# Fitting a nanobody to a glyoxalase-family protein

A surface that mixes charged side chains with exposed aromatic rings poses an awkward problem: a binder has to cover the greasy parts without stripping water from charges it cannot pair. This site, on a glyoxalase/bleomycin resistance protein/dioxygenase superfamily protein from Alphaproteobacteria, spread such a mixture across loops and helices.

Target sequence: MTAALGRIVIYTKKIDQMAEFYSRHFGFSVHRPDGDRLVELRPRDFGLTILLHPAAAPQAEGQSLIKLVFDIEDVGSFCARSRANGLTFGKIHQADGYVFANARDPSRNPIQISSRAFAQP

Starting nanobody (VHH): QVQLVESGGGLVQAGGSLKVSCAASGRGIGRRIMAWFRQAPGKEREFVSGIDYGGSTLYADSVKGRFTISRDNTKNTVSLQMDSLKPEDTAVYYCAAGGGYAGSATDPNSYKYWGQGTQVTVSS

A model of the two together, with the target as the first chain:
Amino acid sequence: MTAALGRIVIYTKKIDQMAEFYSRHFGFSVHRPDGDRLVELRPRDFGLTILLHPAAAPQAEGQSLIKLVFDIEDVGSFCARSRANGLTFGKIHQADGYVFANARDPSRNPIQISSRAFAQP
Amino acid sequence: QVQLVESGGGLVQAGGSLKVSCAASGRGIGRRIMAWFRQAPGKEREFVSGIDYGGSTLYADSVKGRFTISRDNTKNTVSLQMDSLKPEDTAVYYCAAGGGYAGSATDPNSYKYWGQGTQVTVSS
């Protein structure tokens, strides 16, 4: 018996901007349960749910040592489409058998798109 | 490139069972989302079932409880066990492999690679 990693909690002072960002650029649906401070970003079909939690006033942005990575086979096309929609990734980096590009969300957390999942062993 | 070949289609009586399989040749299926779609005469291609690399599954409401999708990442195969078959299940069944777009698993445009299909016919 094993426990699955089901959810990631992101603390943010910018809940609405973060929800719009992940919905717009990565296809999450936004759910705001009545009486709950948390906003749920549910993946369209597969993947982890992201929970947006209000951050305490003194908590600084951009301090996460964790990077969210989204699996995309055609990184170049995704970058082009994202730029047209208001998200600019950095340069596309070539690794051994795959490519990736980095950006930050509105709370300055690091994110990446990567084709590593589609590389052959 | 991934090449997909379906097999296991045929004629079966209503209430019966059938298993269709999809074998990937060339580079295999990797960590792709895999899916089955079907197309009946005069209808659009519709989502049947999907499965991600980790084994999480998704089913169209019309087949939930009757169909079971599975994958073997070592053999690069995806299978669909179809039980309690109905005449309405008659269609060409297509195996599909995701191409990395951030789209819906039920949208055919989310899938880059397709097989040529296998016919399933359910008689009354």

Numbering runs sequentially along each chain and follows no antibody scheme. Nothing was measured experimentally; all structures and binding outcomes were computed.

In the starting model, the binder's Ile33, Asp52, Ser56, Leu58 and Ala105 gathered around target Phe46, in a loop that also carried Arg44 and Asp45. Binder Arg32 and Lys112 formed salt bridges with target Glu73, while CDR1 lay against target Ala117, Phe118 and Gln120. A script chose the swaps, applying each set to the best design so far.

## Step 1: Gly50→Ala and Ser104→Arg

The Gly50→Ala, Ser104→Arg variant was predicted to perform better against the target than the starting design, and both swaps were kept. In CDR2, the new methyl group rested on target Phe46, which glycine had only grazed. In CDR3, Arg104 retained serine's contact with target Arg44 and added packing and a salt bridge with Asp45. Either the snugger fit or the charge pairing could have supplied the gain.

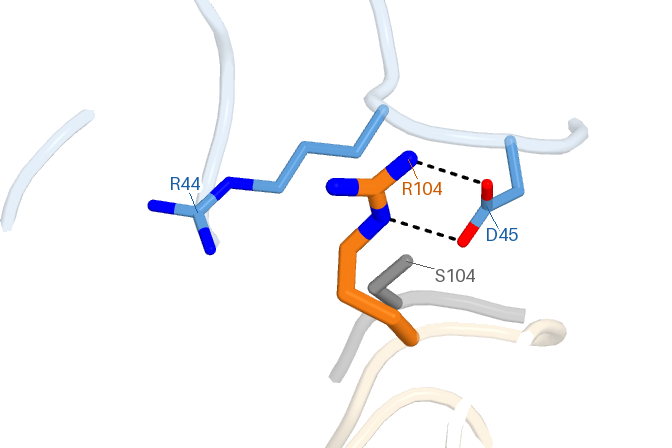
Ser104→Arg beside target Arg44 and Asp45, with the old side chain gray, the new one orange and target residues blue. Dashes in these pictures mark polar contacts in a single prediction; the text goes by what most predictions agree on, which may be fewer bonds.

## Step 2: Asp52→Tyr and Gly100→Ile

With Asp52→Tyr and Gly100→Ile, modelled affinity was lowered sharply relative to the best design so far. Asp52 in CDR2 had leaned on target Phe46, and Gly100 in CDR3 had skimmed target Asp71 and Phe118. The variant could not be placed reliably, so crowding by either larger side chain is only an inference.

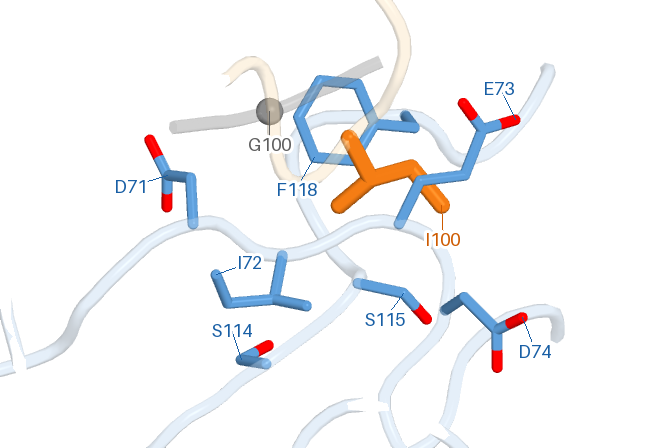
Gly100→Ile laid onto the earlier design's pose, near target Asp71, Glu73 and Phe118.

## Step 3: Leu58→His and Lys112→Arg

Predicted affinity for the Leu58→His, Lys112→Arg variant went down. Arg112 in CDR3 preserved the salt bridge to target Glu73, whereas His58 in CDR2 stayed on target Phe46 but lost leucine's contact with Asp45. The flatter, more polar histidine may have fitted less well, although the swaps were not separated.

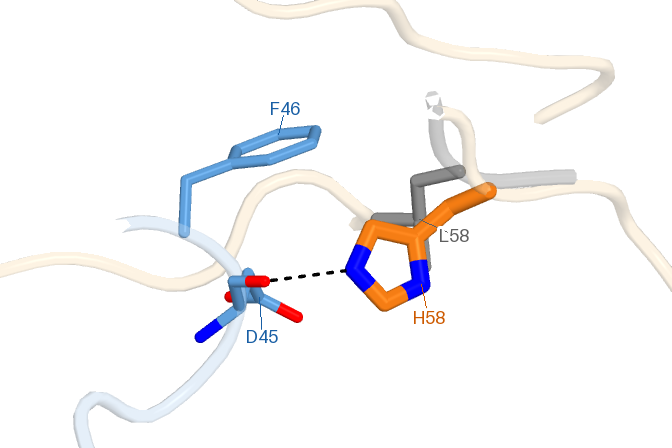
Leu58→His beside target Asp45 and Phe46.

## Step 4: Thr57→Val

The Thr57→Val variant outperformed the best design so far in the predictions and replaced it. This CDR2 swap traded a hydroxyl for a methyl while keeping the branched shape. Both residues merely brushed target Phe46, and binder Arg27 came away from target Gln120, so the contacts did not explain the gain.

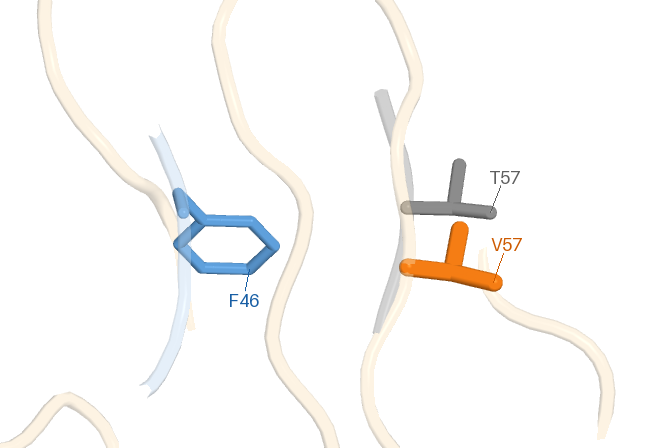
Thr57→Val near target Phe46.

## Step 5: Ile51→Leu

With Ile51→Leu, computed affinity fell far below that of the best design so far. Either isomer made only glancing contact with target Phe46 from CDR2, yet a main-chain hydrogen bond between binder Gly99 and target Glu73 disappeared. Moving the side-chain branch may have disturbed the nanobody's own packing and shifted its loops.

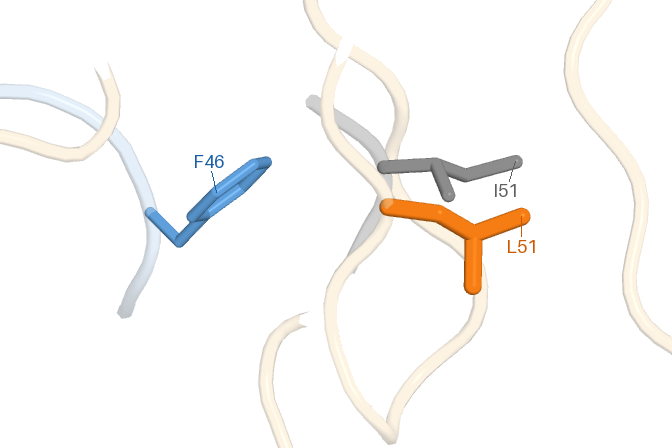
Ile51→Leu near target Phe46.

## Step 6: Arg27→Pro and Ser56→Asp

Predicted affinity for the Arg27→Pro, Ser56→Asp variant stayed about the same, and neither swap was adopted. In CDR1, Arg27's hydrogen bond to the backbone of target Ala119 gave way to proline lying against Gln120. In CDR2, Asp56 met target Phe46 as serine had. The swaps could have been neutral individually or could have offset each other.

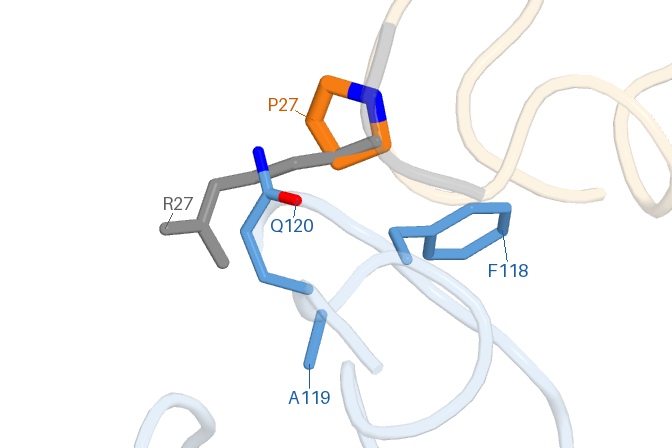
Arg27→Pro beside target Phe118, Ala119 and Gln120.

## Step 7: Lys112→Ala

Against the target, the Lys112→Ala variant was predicted to perform far worse than the best design so far. Alanine lost the salt bridge to target Glu73 and found no lasting contact in its place; binder Arg104 also stopped packing against target Asp45. The loss suggested that a long, positive side chain here helped to seat CDR3.

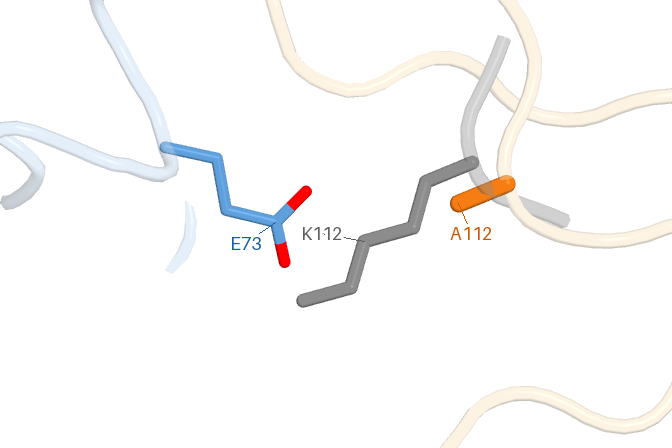
Lys112→Ala with target Glu73.

## Step 8: Gly28→Pro

Gly28→Pro lowered the expected affinity relative to the best design so far. This CDR1 glycine had lightly touched target Ala117, Phe118 and Gln120, while proline settled against Pro121. Proline restricts the backbone and lacks an amide hydrogen, which may have cost more than the new contact returned.

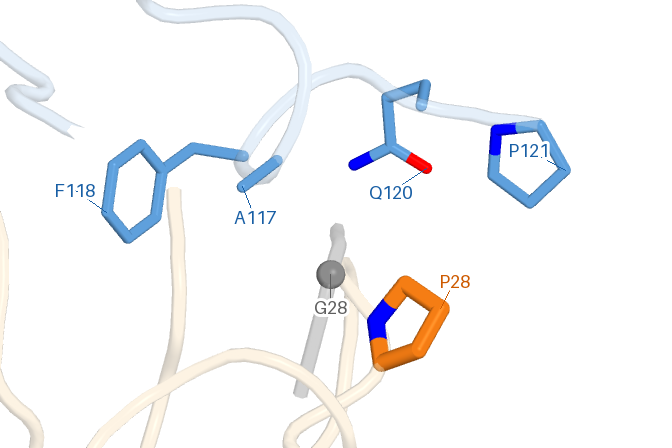
Gly28→Pro among target Ala117, Phe118, Gln120 and Pro121.

## Step 9: Arg31→Ser

Predicted affinity for the Arg31→Ser variant went up, and the swap was carried forward. Serine kept arginine's contact with target Ala117 and added a hydrogen bond to that residue's backbone. A short hydroxyl side chain probably suited this close approach of CDR1 to the helix, with less flexibility to surrender on binding.

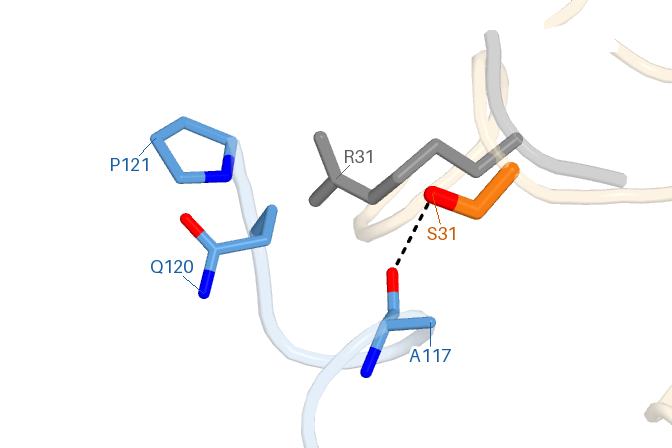
Arg31→Ser beside target Ala117, Gln120 and Pro121.

## Step 10: Arg32→Ile and Ser56→Ala

The Arg32→Ile, Ser56→Ala variant fared much worse in the predictions than the best design so far. Arg32 in CDR1 had paired with target Glu73 and lain against Phe118, while Ser56 had contacted target Phe46. Isoleucine cannot form that salt bridge, making it the likelier culprit, but no dependable complex emerged and the alanine may have contributed.

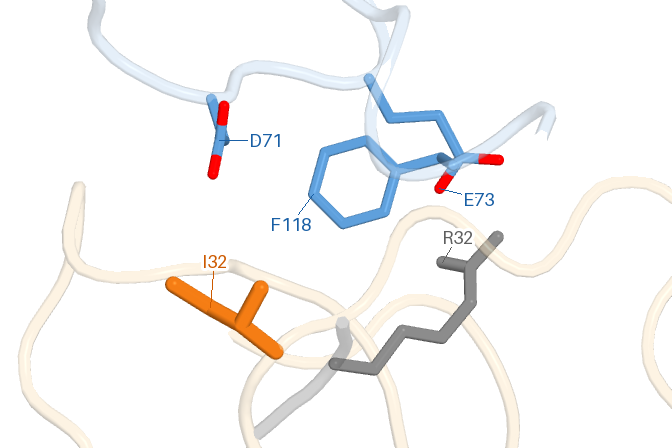
Arg32→Ile laid onto the earlier design's pose, with target Asp71, Glu73 and Phe118.

## Step 11: Gly28→Tyr and Gly103→Arg

Together, Gly28→Tyr and Gly103→Arg greatly lowered modelled affinity relative to the best design so far. Gly28 by now shared a main-chain hydrogen bond with target Gln120, whereas tyrosine held no stable contact. In CDR3, Arg103 hardly reached target Asp45, much like glycine. Binder Arg27 slid from target Ala119 to Gln120, and binder Tyr113 lost its packing against target Glu73, suggesting a wider disturbance.

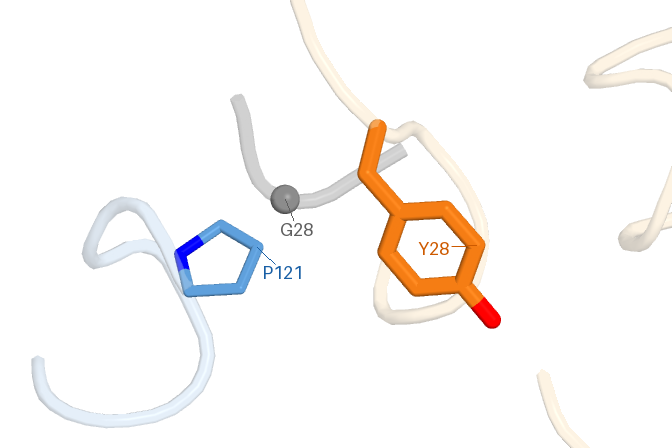
Gly28→Tyr near target Pro121, with the old binder laid onto the new pose.

## Step 12: Ala102→Tyr

Predicted affinity for the Ala102→Tyr variant was essentially unchanged, so alanine stayed. It had sat at the fringe of target Arg44 and Phe78, and tyrosine formed no persistent contact. The extra aromatic surface apparently found no partner from this CDR3 position.

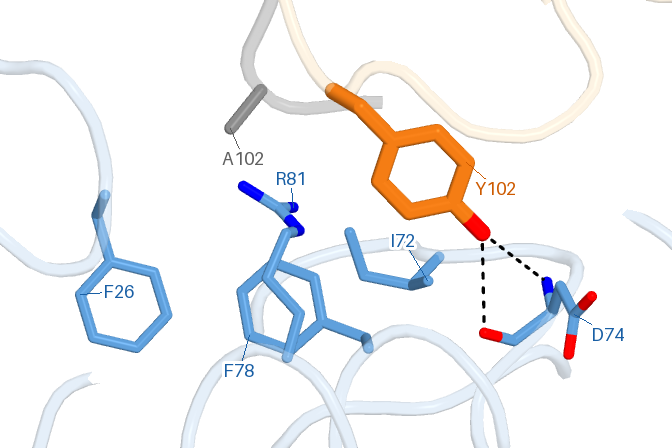
Ala102→Tyr with target Phe26, Ile72, Asp74, Phe78 and Arg81.

## Step 13: Ser56→Asp

On its own, Ser56→Asp was predicted to perform worse than the best design so far. Contact with target Phe46 remained, but binder Gly28 and Ser31 lost their hydrogen bonds to target Gln120 and Ala117, and binder Arg27 moved from target Ala119 to Gln120. A carboxylate beside the ring may have nudged the whole pose. Step 6 had tolerated this aspartate, but with Pro27 and Arg31 in CDR1, so its cost may have depended on that loop.

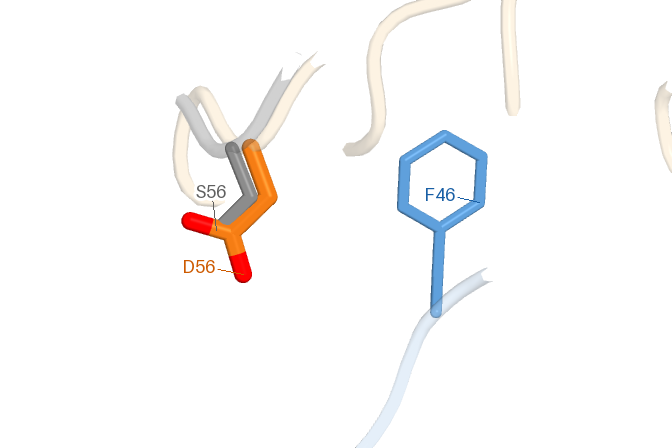
Ser56→Asp beside target Phe46.

## Step 14: Gly98→Ile and Tyr101→Leu

With Gly98→Ile and Tyr101→Leu, computed affinity rose above that of the best design so far, and both CDR3 swaps were kept. Tyr101 had scarcely reached target Arg81, whereas leucine nestled against Ser77 and Phe78 on that helix, a reasonable home for an aliphatic group. Gly98 had grazed target Phe118, and isoleucine made no consistent contact.

The backbone pairing changed too: binder Gly99 released target Glu73, while binder Gly100 hydrogen-bonded to the main chain of both Glu73 and Asp74. The loop seemed to have reseated, though neither swap could be credited alone.

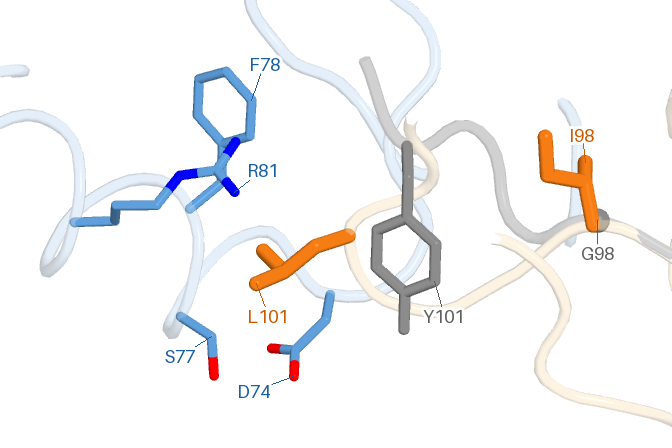
Tyr101→Leu and Gly98→Ile with target Asp74, Ser77, Phe78 and Arg81.

## Step 15: Gly99→Lys and Leu101→His

Predicted affinity for the Gly99→Lys, Leu101→His variant went down steeply. Gly99 had been just within reach of target Glu73, and Leu101 had covered target Ser77 and Phe78. The variant's placement was uncertain. Lysine may have distorted the loop despite its complementary charge, or histidine may have been too polar for leucine's patch.

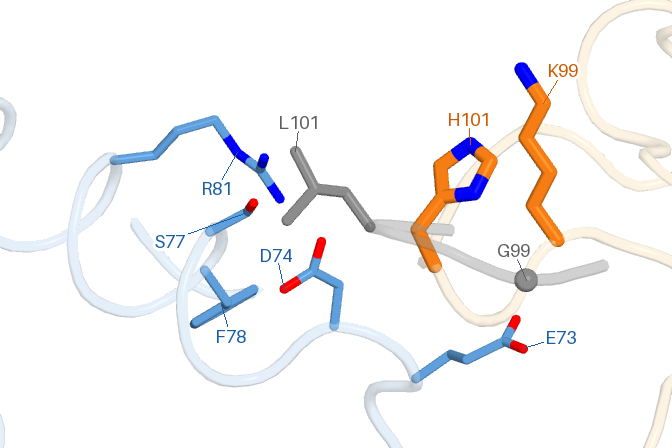
Leu101→His and Gly99→Lys with target Glu73, Asp74, Ser77, Phe78 and Arg81.

## Step 16: Tyr113→Ala

In the calculations, the Tyr113→Ala variant performed far worse than the best design so far. This CDR3 tyrosine had both pressed against target Glu73 and hydrogen-bonded to it, and alanine has neither the ring nor the hydroxyl. With no trustworthy pose for the variant, those losses could not be distinguished from a loss of support for the loop.

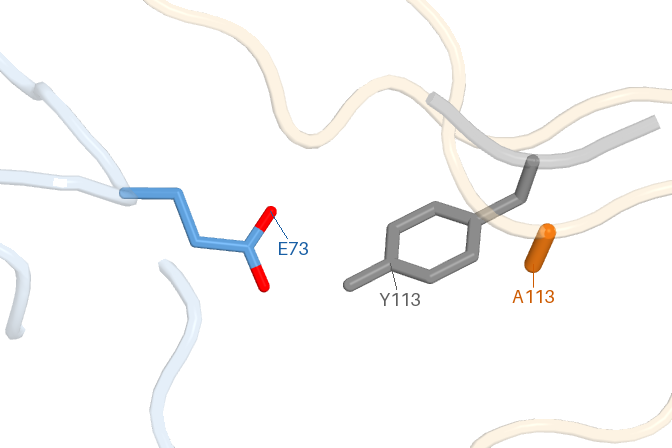
Tyr113→Ala with target Glu73.

## Step 17: Ala50→Arg and Asp52→Asn

Ala50→Arg with Asp52→Asn left expected affinity far below that of the best design so far. Both original residues had rested on target Phe46, and the variant had no well-defined binding mode. Asparagine is close to aspartate in size, so crowding by arginine seemed plausible, but the lost negative charge could also have mattered.

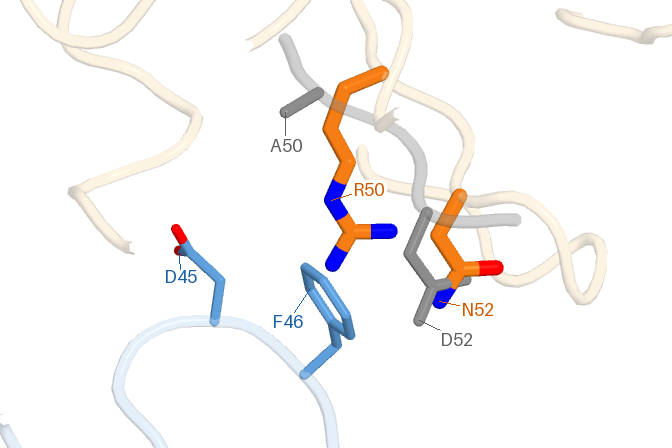
Ala50→Arg and Asp52→Asn with target Asp45 and Phe46.

## Step 18: Asp52→Trp

Predicted affinity for the Asp52→Trp variant dropped heavily. Aspartate had sat against target Phe46, while the tryptophan variant could not be positioned with confidence. The indole may have been too large, as tyrosine may have been in step 2. Since the variant containing asparagine also fared poorly, a need for the carboxylate itself remained possible.

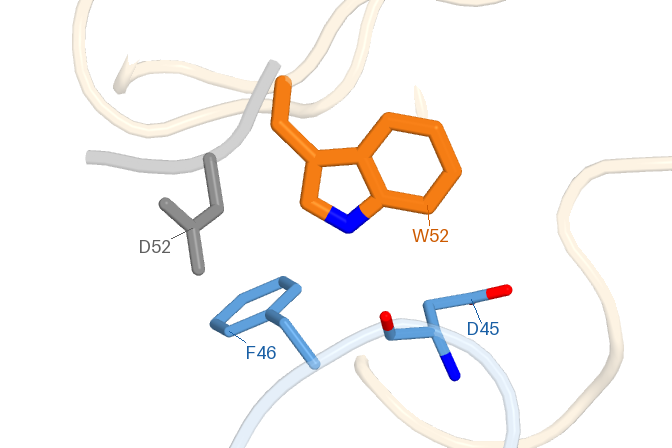
Asp52→Trp with target Asp45 and Phe46.

## The design with Arg31→Ser, Gly50→Ala, Thr57→Val, Gly98→Ile, Tyr101→Leu and Ser104→Arg

The best design overall came from step 14 and carried these six swaps. It was predicted to bind far better than the starting nanobody, with a confidently modelled interface.

Final sequence: QVQLVESGGGLVQAGGSLKVSCAASGRGIGSRIMAWFRQAPGKEREFVSAIDYGGSVLYADSVKGRFTISRDNTKNTVSLQMDSLKPEDTAVYYCAAIGGLAGRATDPNSYKYWGQGTQVTVSS

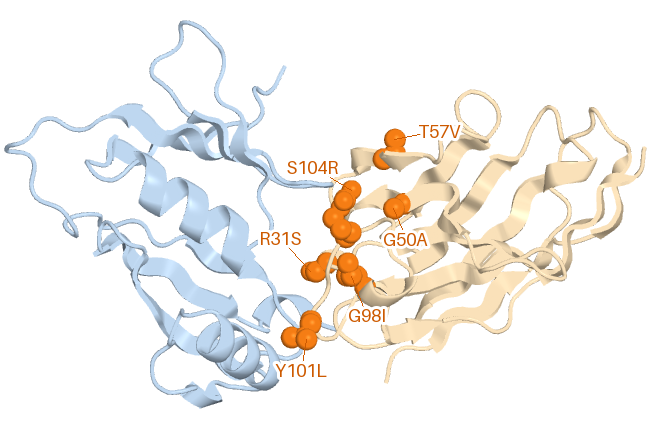
The whole final complex, with the target pale blue, the binder pale orange and side chains that differ from the start as orange spheres.

Around target Phe46, the predictions favored a close collar of modestly sized binder side chains: Ile33, Ala50, Asp52, Ser56, Leu58 and Ala105. Next to it, the long, positive Arg104 of the binder paired with target Asp45, despite the like charge of target Arg44 nearby.

At target Glu73, they favored positive charge and hydrogen-bond donors, supplied by binder Arg32, Tyr113 and the backbone of Gly100. Binder Lys112 mattered greatly when removed, although its salt bridge was not among the final model's contacts. The aliphatic Leu101, introduced alongside Ile98, covered target Ser77 and Phe78. Near the target's C-terminus, small binder residues were favored, with Gly28 and Ser31 hydrogen-bonding to the target's backbone.

The predictions argued most directly against tryptophan at binder position 52, proline at 28, alanine at 112 or 113, and aspartate at 56 alongside Arg27 and Ser31. Paired swaps also cautioned against bulk at position 50, removing Arg32, or putting large side chains on Gly28, Gly99, Gly100 or Gly103. Even where the binder hardly met the target, side-chain choice counted: the predictions favored the β-branched, nonpolar Ile51 and Val57 over their close chemical relatives.